The target was a bacterial ribosomal subunit interface protein, possibly a single domain of it. The site addressed by the nanobody binder was a helical face with neighbouring loops and strands.

Target sequence: MQIQIRTDHNIEGHEALADWVSSVIKDALSRVSDRITSVDVHLSNQNSDHHEDGNDSMRCMIEARLEGHQPLAVTDQSATLNQSVDGAVEKLTHLIDHTLGRLEHQANHRTDPPLSRSS

Starting nanobody: EVQLVESGGGLVQPGRSLTLSCAASGFFESPPMDTWYRQAPGKQRELVAFIFDHRIKYADSVKGRFTISRDNAKNSIYLQMNSLRPEDTALYYCAAILFKPGRGRKFKYYWGQGTQVTVSS

In silico complex, binder last:
């Protein structure tokens, strides 16, 4: 499972932050990591767009690529960076679990595998 | 403004232990990433360890020998350094990184002045 973190240009300390985000994702997706080929994370600071105190100042977007499936994507905005990452990871985990459950159900549901075992 | 002050450096023999401390003079507006960096003479500064949102990471060169911890009651972070080697000789810095900056749309860094660790016979 390849993890790539991108930030906007106004975020210094990118290396330590990337290591932290990678650890959150690796732990959260460890159970299904063999089904995931890549994870792309984009972090952005939204404070420039919220001159008045809005509650959503950090945005995290995560895109996960599953083998043999279209990419899955989620977003979360929160007051702090860690909250936005945790929220997006939670949404991603639920979306992955739902997607894998649906695919396994389709694979098992009365669609017999090819007759290769009958020989 | 919050200031970070490191302590606990010194001269020690190889194989011995030291504990570095980093005390903050106040509280940050949001939980920071707490980090230890080090810089040896003539080398680039390197990340040693961080703790953020209850997650901890170490550089490969120190993993298993160093332990970072946080004491919220003392508003301090620590670096326990065991089995010290001559290559651990460096100026050690603590830093706090806020990812929700106030003004200027940049993350805010707070740096200590550093504490020297020298490991030699």
């Amino acid at each position: 499972m390849q993890i790539q973190i991108r930030t906007d240009h106004n975020i210094e300390g990118h290396e330590a932050l990337a290591d932290w985000v990678s650890s959150v994702i690796k732990d959260a997706l460890s159970r299904v990591s063999d089904r995931i080929t890549s994870v792309d994370v984009h972090l952005s600071n939204q404070n420039s767009d919220h001159h008045e105190d809005g509650n959503d100042s950090m945005r995290c977007m995560i895109e996960a690529r599953l083998e043999g499936h279209q990419p899955l994507a989620v977003t979360d905005q929160s007051a702090t960076l860690n909250q936005s990452v945790d929220g997006a990871v939670e949404k991603l985990t639920h979306l992955i679990d739902h997607t894998l459950g649906r695919l396994e159900h389709q694979a098992n549901h009365r669609t017999d595998p090819p007759l290769s075992r009958s020989s | 403004e919050v200031q970070l002050v490191e302590s606990g450096g010194g001269l020690v023999q190889p194989g011995r232990s030291l504990t570095l401390s980093c005390a903050a003079s106040g509280f940050f507006e949001s939980p920071p990433m707490d980090t230890w960096y080090r810089q040896a003479p003539g080398k680039q500064r390197e990340l040693v360890a961080f703790i953020f949102d209850h997650r901890i990471k170490y550089a490969d060169s120190v993993k298993g020998r160093f332990t970072i911890s946080r004491d919220n009651a003392k508003n301090s972070i620590y670096l326990q350094m065991n089995s010290l080697r001559p290559e651990d000789t460096a100026l050690y810095y603590c830093a706090a990184i806020l990812f929700k900056p106030g003004r200027g749309r940049k993350f805010k860094y707070y740096w200590g002045q550093g504490t020297q660790v020298t490991v030699s016979s």

All structures and outcomes here were predicted by a model rather than measured, and real binding may differ. Residues are numbered sequentially along each chain, not by an antibody scheme.

## Trial 1: p.Tyr109Met

The binder's Tyr109, in CDR3, lay against target Glu12 and hydrogen-bonded to the backbone of Glu12 and Gly13. With methionine there, the model found binding far more likely, and this design became the running best. Met109 rested on both residues without those bonds, while binder Trp111 gained a hydrogen bond to target Glu12 and binder Leu47 reached target Glu15. The slimmer side chain may have let the framework settle closer.

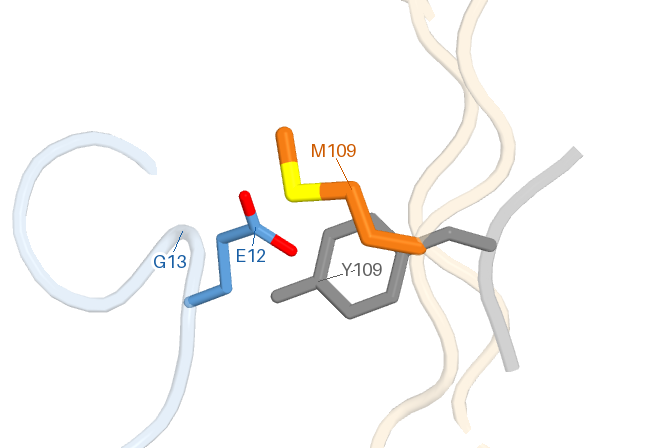
The p.Tyr109Met mutation, with the old side chain gray, the new one orange, and target Glu12 and Gly13 blue. These views use one predicted model apiece and draw its polar contacts as dashes; some don't hold up in repeat predictions, and the text doesn't count them.

## Trial 2: p.Gly102Tyr

Tyrosine replaced CDR3 Gly102, which only grazed target Asp56. The predicted chance of binding hardly moved, and glycine stayed. Tyr102 found no lasting partner, so its ring apparently added nothing.

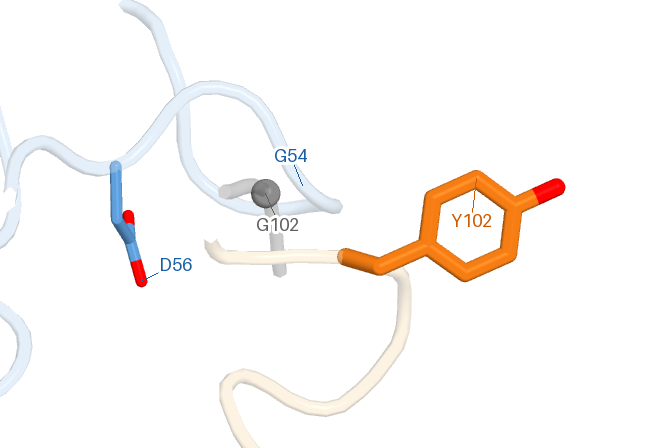
The p.Gly102Tyr mutation near target Gly54 and Asp56.

## Trial 3: p.Arg55Leu

In CDR2, Arg55 lay along target Trp20 and Val24, hydrogen-bonded to the Ser23 backbone and formed a salt bridge with Asp27. Leucine made binding far less likely, by the model, and was dropped. It touched Trp20, Ser23 and Val24 but could make neither polar interaction, which probably explains the loss. Binder Leu47 also parted from target Glu15.

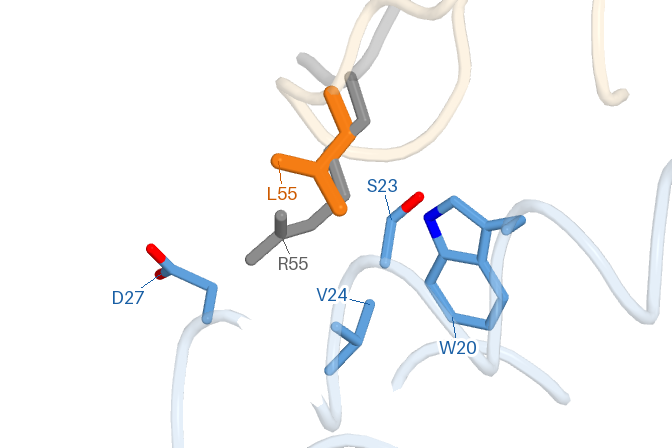
The p.Arg55Leu mutation with target Trp20, Ser23, Val24 and Asp27.

## Trial 4: p.Met33Leu

Met33 of CDR1, nestled against target Ala16 and Trp20, became leucine. The model judged this variant far less likely to bind, so methionine remained. Leu33 kept Ala16 but lost Trp20, suggesting that the branched chain lacked the reach. New contacts from binder Phe99 to target Met58 and binder Lys106 to target Asn45 did not compensate.

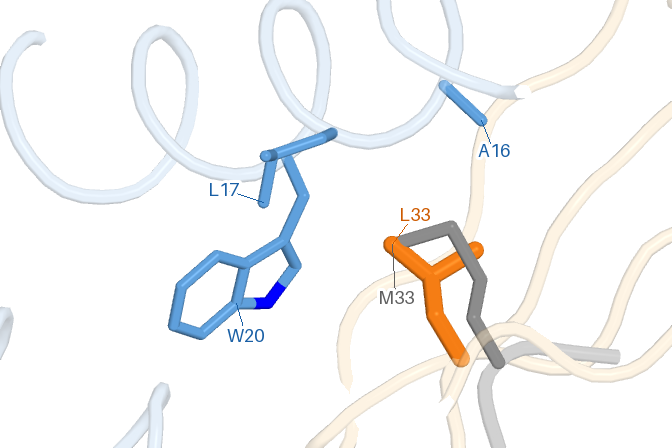
The p.Met33Leu mutation with target Ala16, Leu17 and Trp20.

## Trial 5: p.Phe52His

Phe52 in CDR2 touched target Trp20 and Asn82, and its backbone hydrogen-bonded to Trp20. Histidine left binding far less likely in the model and was rejected. His52 still met Trp20 and hydrogen-bonded to Asn82, but the backbone bond disappeared, as did binder Asp53's packing against Asn82. The larger, nonpolar ring probably seated this loop better.

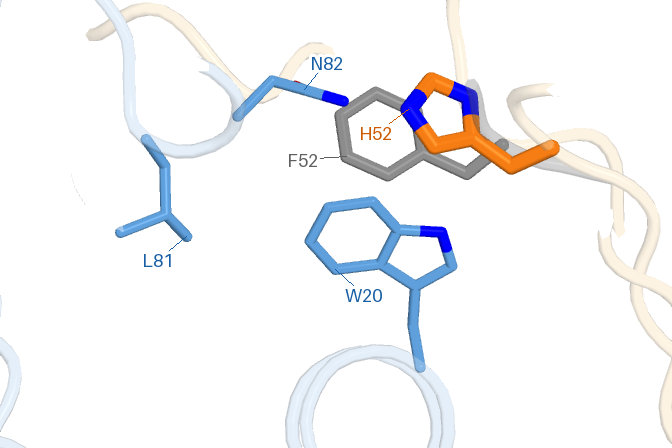
The p.Phe52His mutation with target Trp20, Leu81 and Asn82.

## Trial 6: p.Met33Arg

Arginine took the place of binder Met33, beside target Ala16 and Trp20. Binding was predicted to be far less likely, and the running best stood. The model could not place this variant reliably; a charge in a hydrophobic patch is a plausible cause.

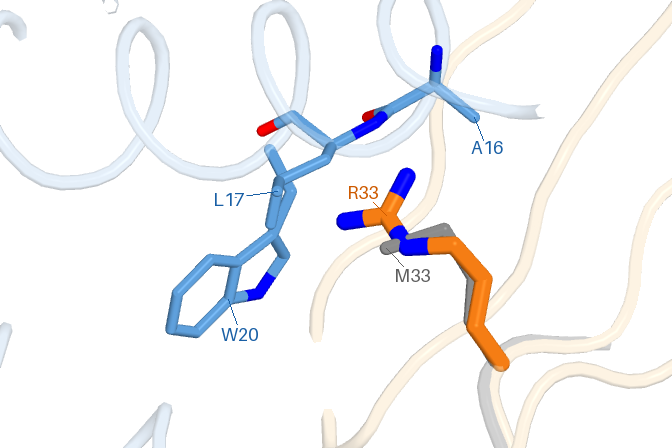
The p.Met33Arg variant overlaid on the earlier pose, with target Ala16, Leu17 and Trp20.

## Trial 7: p.Lys57Gln

CDR2 Lys57 formed a salt bridge with target Asp19. The glutamine variant was about as likely to bind, by the model, and was not adopted. Gln57 still leaned on Asp19 without pairing charges, so that bridge seemed dispensable.

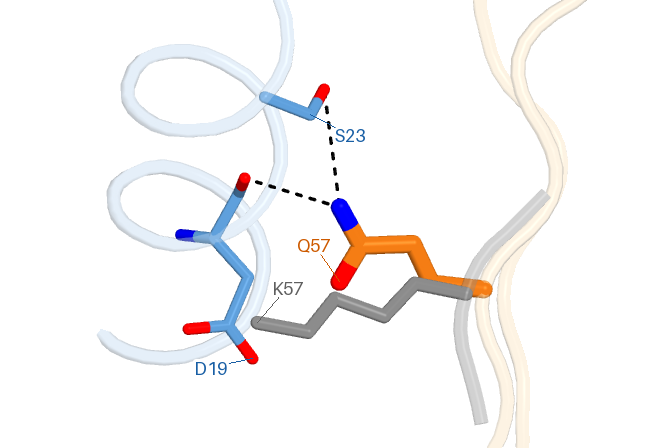
The p.Lys57Gln mutation near target Asp19 and Ser23.

## Trial 8: p.Ile97Val

Ile97 of CDR3, in contact with target Gly13, was shortened to valine. This lowered the modelled likelihood of binding, and isoleucine was retained. Val97 made no stable contact, presumably because reaching a glycine, which has no side chain, required isoleucine's extra carbon.

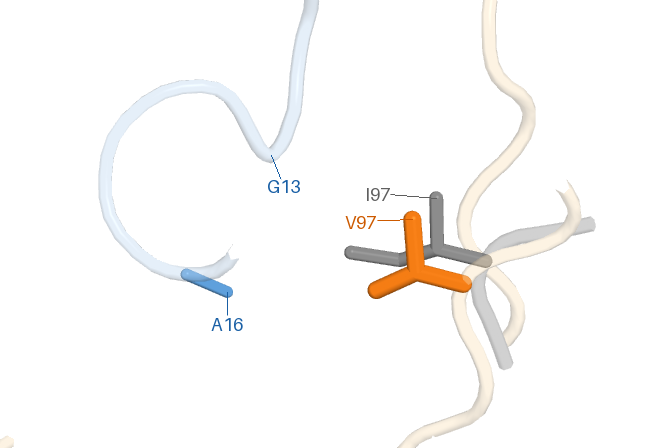
The p.Ile97Val mutation near target Gly13 and Ala16.

## Trial 9: p.Gly102Asn

Binder Gly102, at the fringe of target Asp56, became asparagine. The model saw binding as about equally likely, leaving the running best unchanged. Asn102 also merely brushed Asp56, and its amide apparently found nothing to hold.

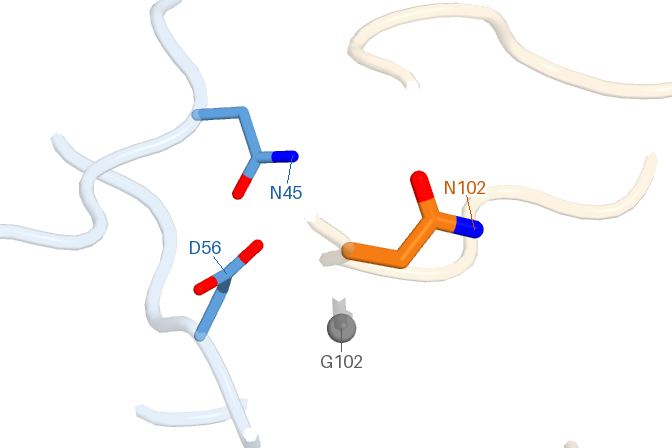
The p.Gly102Asn mutation near target Asn45 and Asp56.

## Trial 10: p.Arg103Gly

Arg103 in CDR3 had only a glancing contact with target Asp56. Removing its side chain left the predicted odds of binding much the same, and the mutation was not kept. Gly103 had no persistent contact, suggesting that the arginine had contributed little.

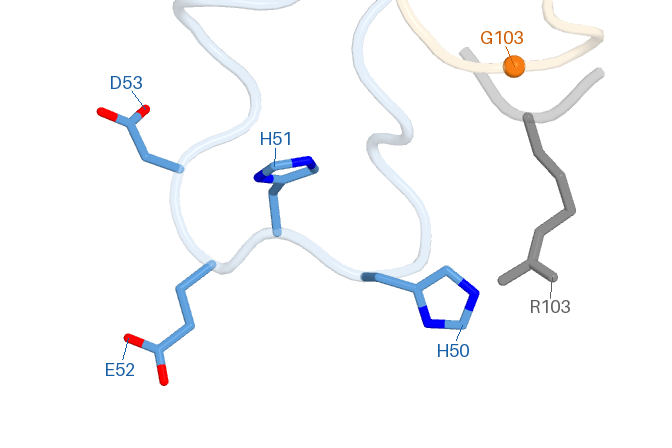
The p.Arg103Gly mutation with target His50, His51, Glu52 and Asp53.

## Trial 11: p.Phe107Lys

CDR3 Phe107 sat among target Ile11, Leu17, Met58 and Leu81. By the model, the lysine variant was far less likely to bind, and it was discarded. No dependable pose emerged, probably because a charged, flexible chain could not replace a ring in this hydrophobic cluster.

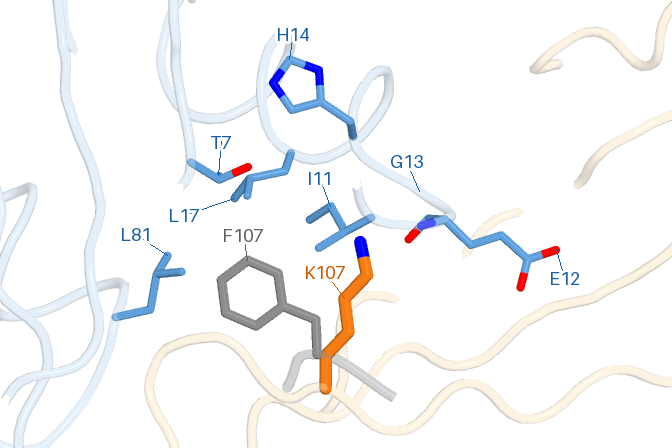
The p.Phe107Lys variant overlaid on the earlier pose, with target residues including Ile11, Leu17 and Leu81.

## Trial 12: p.Arg55Asn

Asparagine replaced binder Arg55, which spanned target Trp20, Ser23, Val24 and Asp27. The modelled chance of binding fell sharply, so arginine stayed. The resulting complex was too uncertain to read, but a short, neutral amide would be expected to lose both the salt bridge and much of the packing.

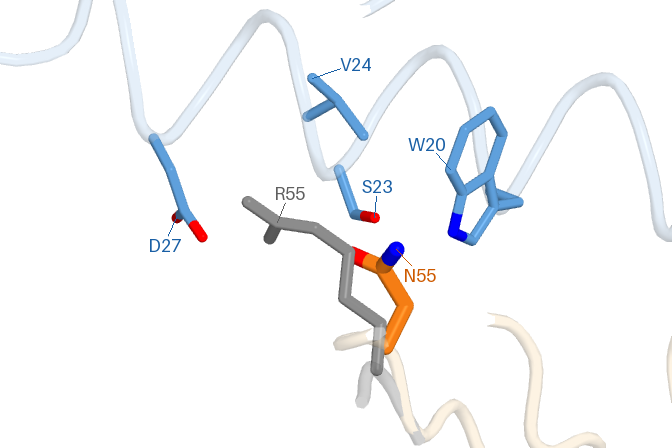
The p.Arg55Asn variant overlaid on the earlier pose, with target Trp20, Ser23, Val24 and Asp27.

## Trial 13: p.Arg55Gly

Glycine removed the same binder side chain that ran from target Trp20 to Asp27. The model rated binding far less likely, and the variant was set aside without a trustworthy pose. Taken with leucine and asparagine, this suggested that the position needed length and positive charge together.

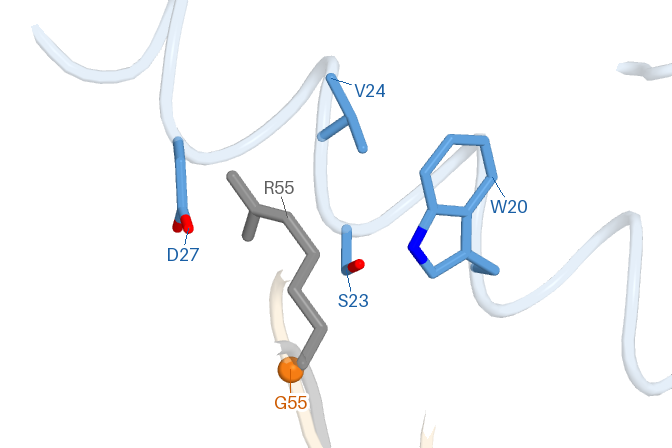
The p.Arg55Gly variant overlaid on the earlier pose, with target Trp20, Ser23, Val24 and Asp27.

## Trial 14: p.Phe50Trp

Phe50 of CDR2 covered target Ala16, Asp19 and Trp20. Tryptophan made binding neither clearly more nor less likely in the model, and phenylalanine remained. Trp50 preserved those contacts and hydrogen-bonded to Asp19, while binder Gly102 gained a backbone bond to target Asp56. Either ring seemed to supply the packing that mattered.

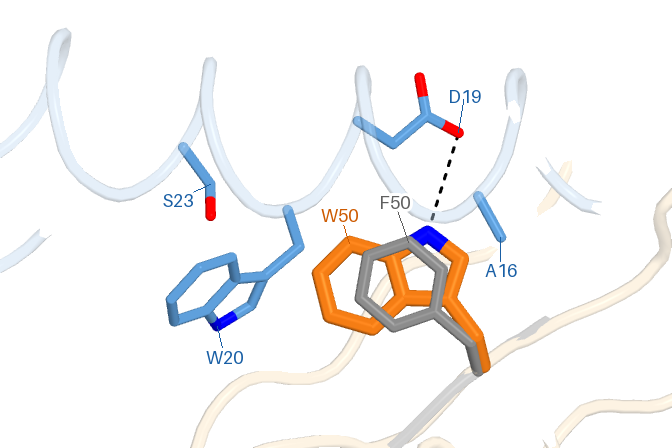
The p.Phe50Trp mutation with target Ala16, Asp19, Trp20 and Ser23.

## Trial 15: p.Phe50Ser

The binder's Phe50 ring, over target Ala16, Asp19 and Trp20, was exchanged for serine. The variant was computed to be far less likely to bind and went no further. Its placement was uncertain, but a small polar group probably could not cover the helix as either aromatic residue had.

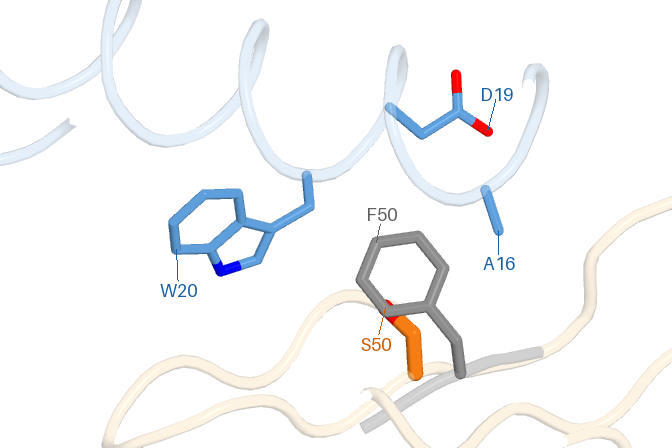
The p.Phe50Ser variant overlaid on the earlier pose, with target Ala16, Asp19 and Trp20.

## Trial 16: p.Gly102Glu

Glutamate was tried at binder Gly102, which skimmed target Asp56. Binding looked about as likely to the model, and the running best held. Glu102 made no regular contact, perhaps keeping its charge in solvent. Binder Lys57 stopped packing against target Asp19, at no evident cost.

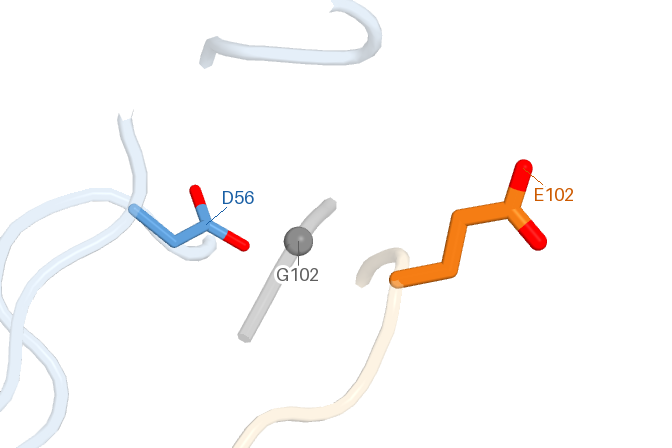
The p.Gly102Glu mutation near target Asp56.

## Trial 17: p.Lys100Pro

Lys100 in CDR3 had no consistent contact with the target. Proline made the design more likely to bind, by the model, and joined Met109 in the running best. The Pro100 backbone hydrogen-bonded to target Asn45, and binder Gly102 formed a backbone-to-backbone bond with target Ser57. Proline restricts backbone rotation and may have held the loop in a shape suited to these strand residues.

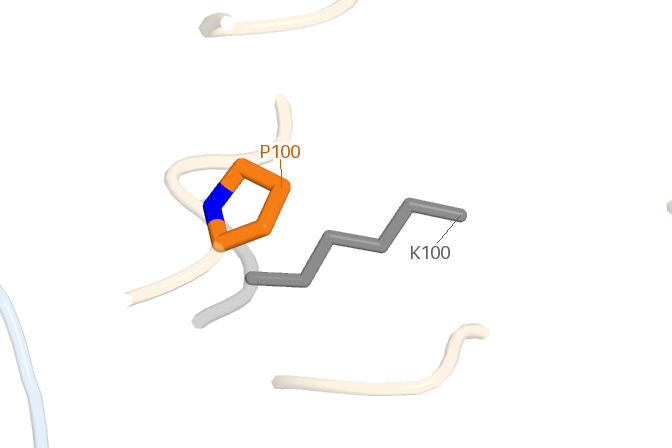
The p.Lys100Pro mutation, with no target residue close enough to be drawn.

## Trial 18: p.Lys106Leu

CDR3 Lys106, resting against target His9, became leucine. The model considered binding less likely, so lysine was kept. Leu106 instead met target Thr7, Leu43, Ser44 and Leu81, and target Glu12 gained a salt bridge with binder Arg45 and contact with binder Phe107. However, binder Lys57, Ile97 and Pro101 lost their packing against target Asp19, Gly13 and Asp56, respectively. Burying the leucine may have pulled the interface out of its better arrangement.

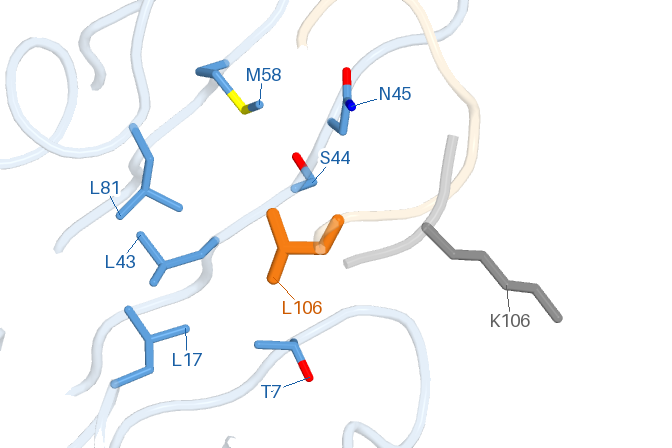
The p.Lys106Leu mutation with target residues including Thr7, Leu43, Ser44 and Leu81.

## The resulting design

The overall best design carried p.Tyr109Met and p.Lys100Pro. By the model, it was far more likely to bind than the starting nanobody, and its interface was predicted with confidence.

Final nanobody: EVQLVESGGGLVQPGRSLTLSCAASGFFESPPMDTWYRQAPGKQRELVAFIFDHRIKYADSVKGRFTISRDNAKNSIYLQMNSLRPEDTALYYCAAILFPPGRGRKFKMYWGQGTQVTVSS

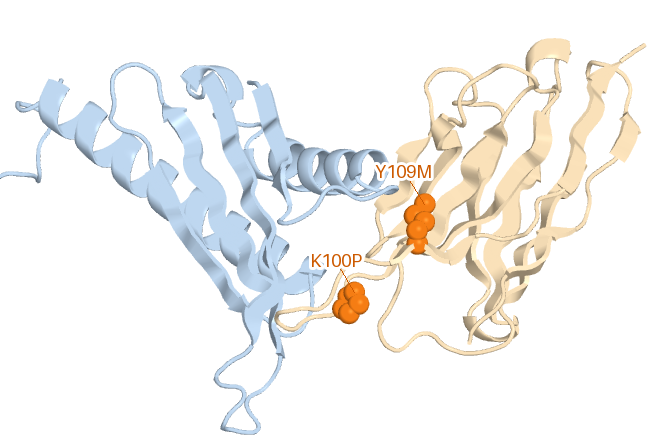
The final complex, with the target pale blue, the binder pale orange, and the p.Tyr109Met and p.Lys100Pro side chains as orange spheres.

The predictions favored a binder that covered the target helix around Ala16 and Trp20 with nonpolar side chains: methionine at 33, a large aromatic at 50 and phenylalanine at 52. Beside them, binder Arg55 supplied both packing and a salt bridge to target Asp27. In CDR3, they favored Phe107 in the target's hydrophobic cluster, Ile97 and Met109 against the target loop at Gly13, proline at 100, and lysine over leucine at 106.

Binder positions 57, 102 and 103 tolerated the mutations tried but gained nothing from them. The changes to avoid, by the model, were positive charges at 33 or 107 and shorter or smaller side chains at 33, 50, 52, 55 or 97. Extra contacts alone did not reliably improve predicted binding, particularly when existing ones were lost.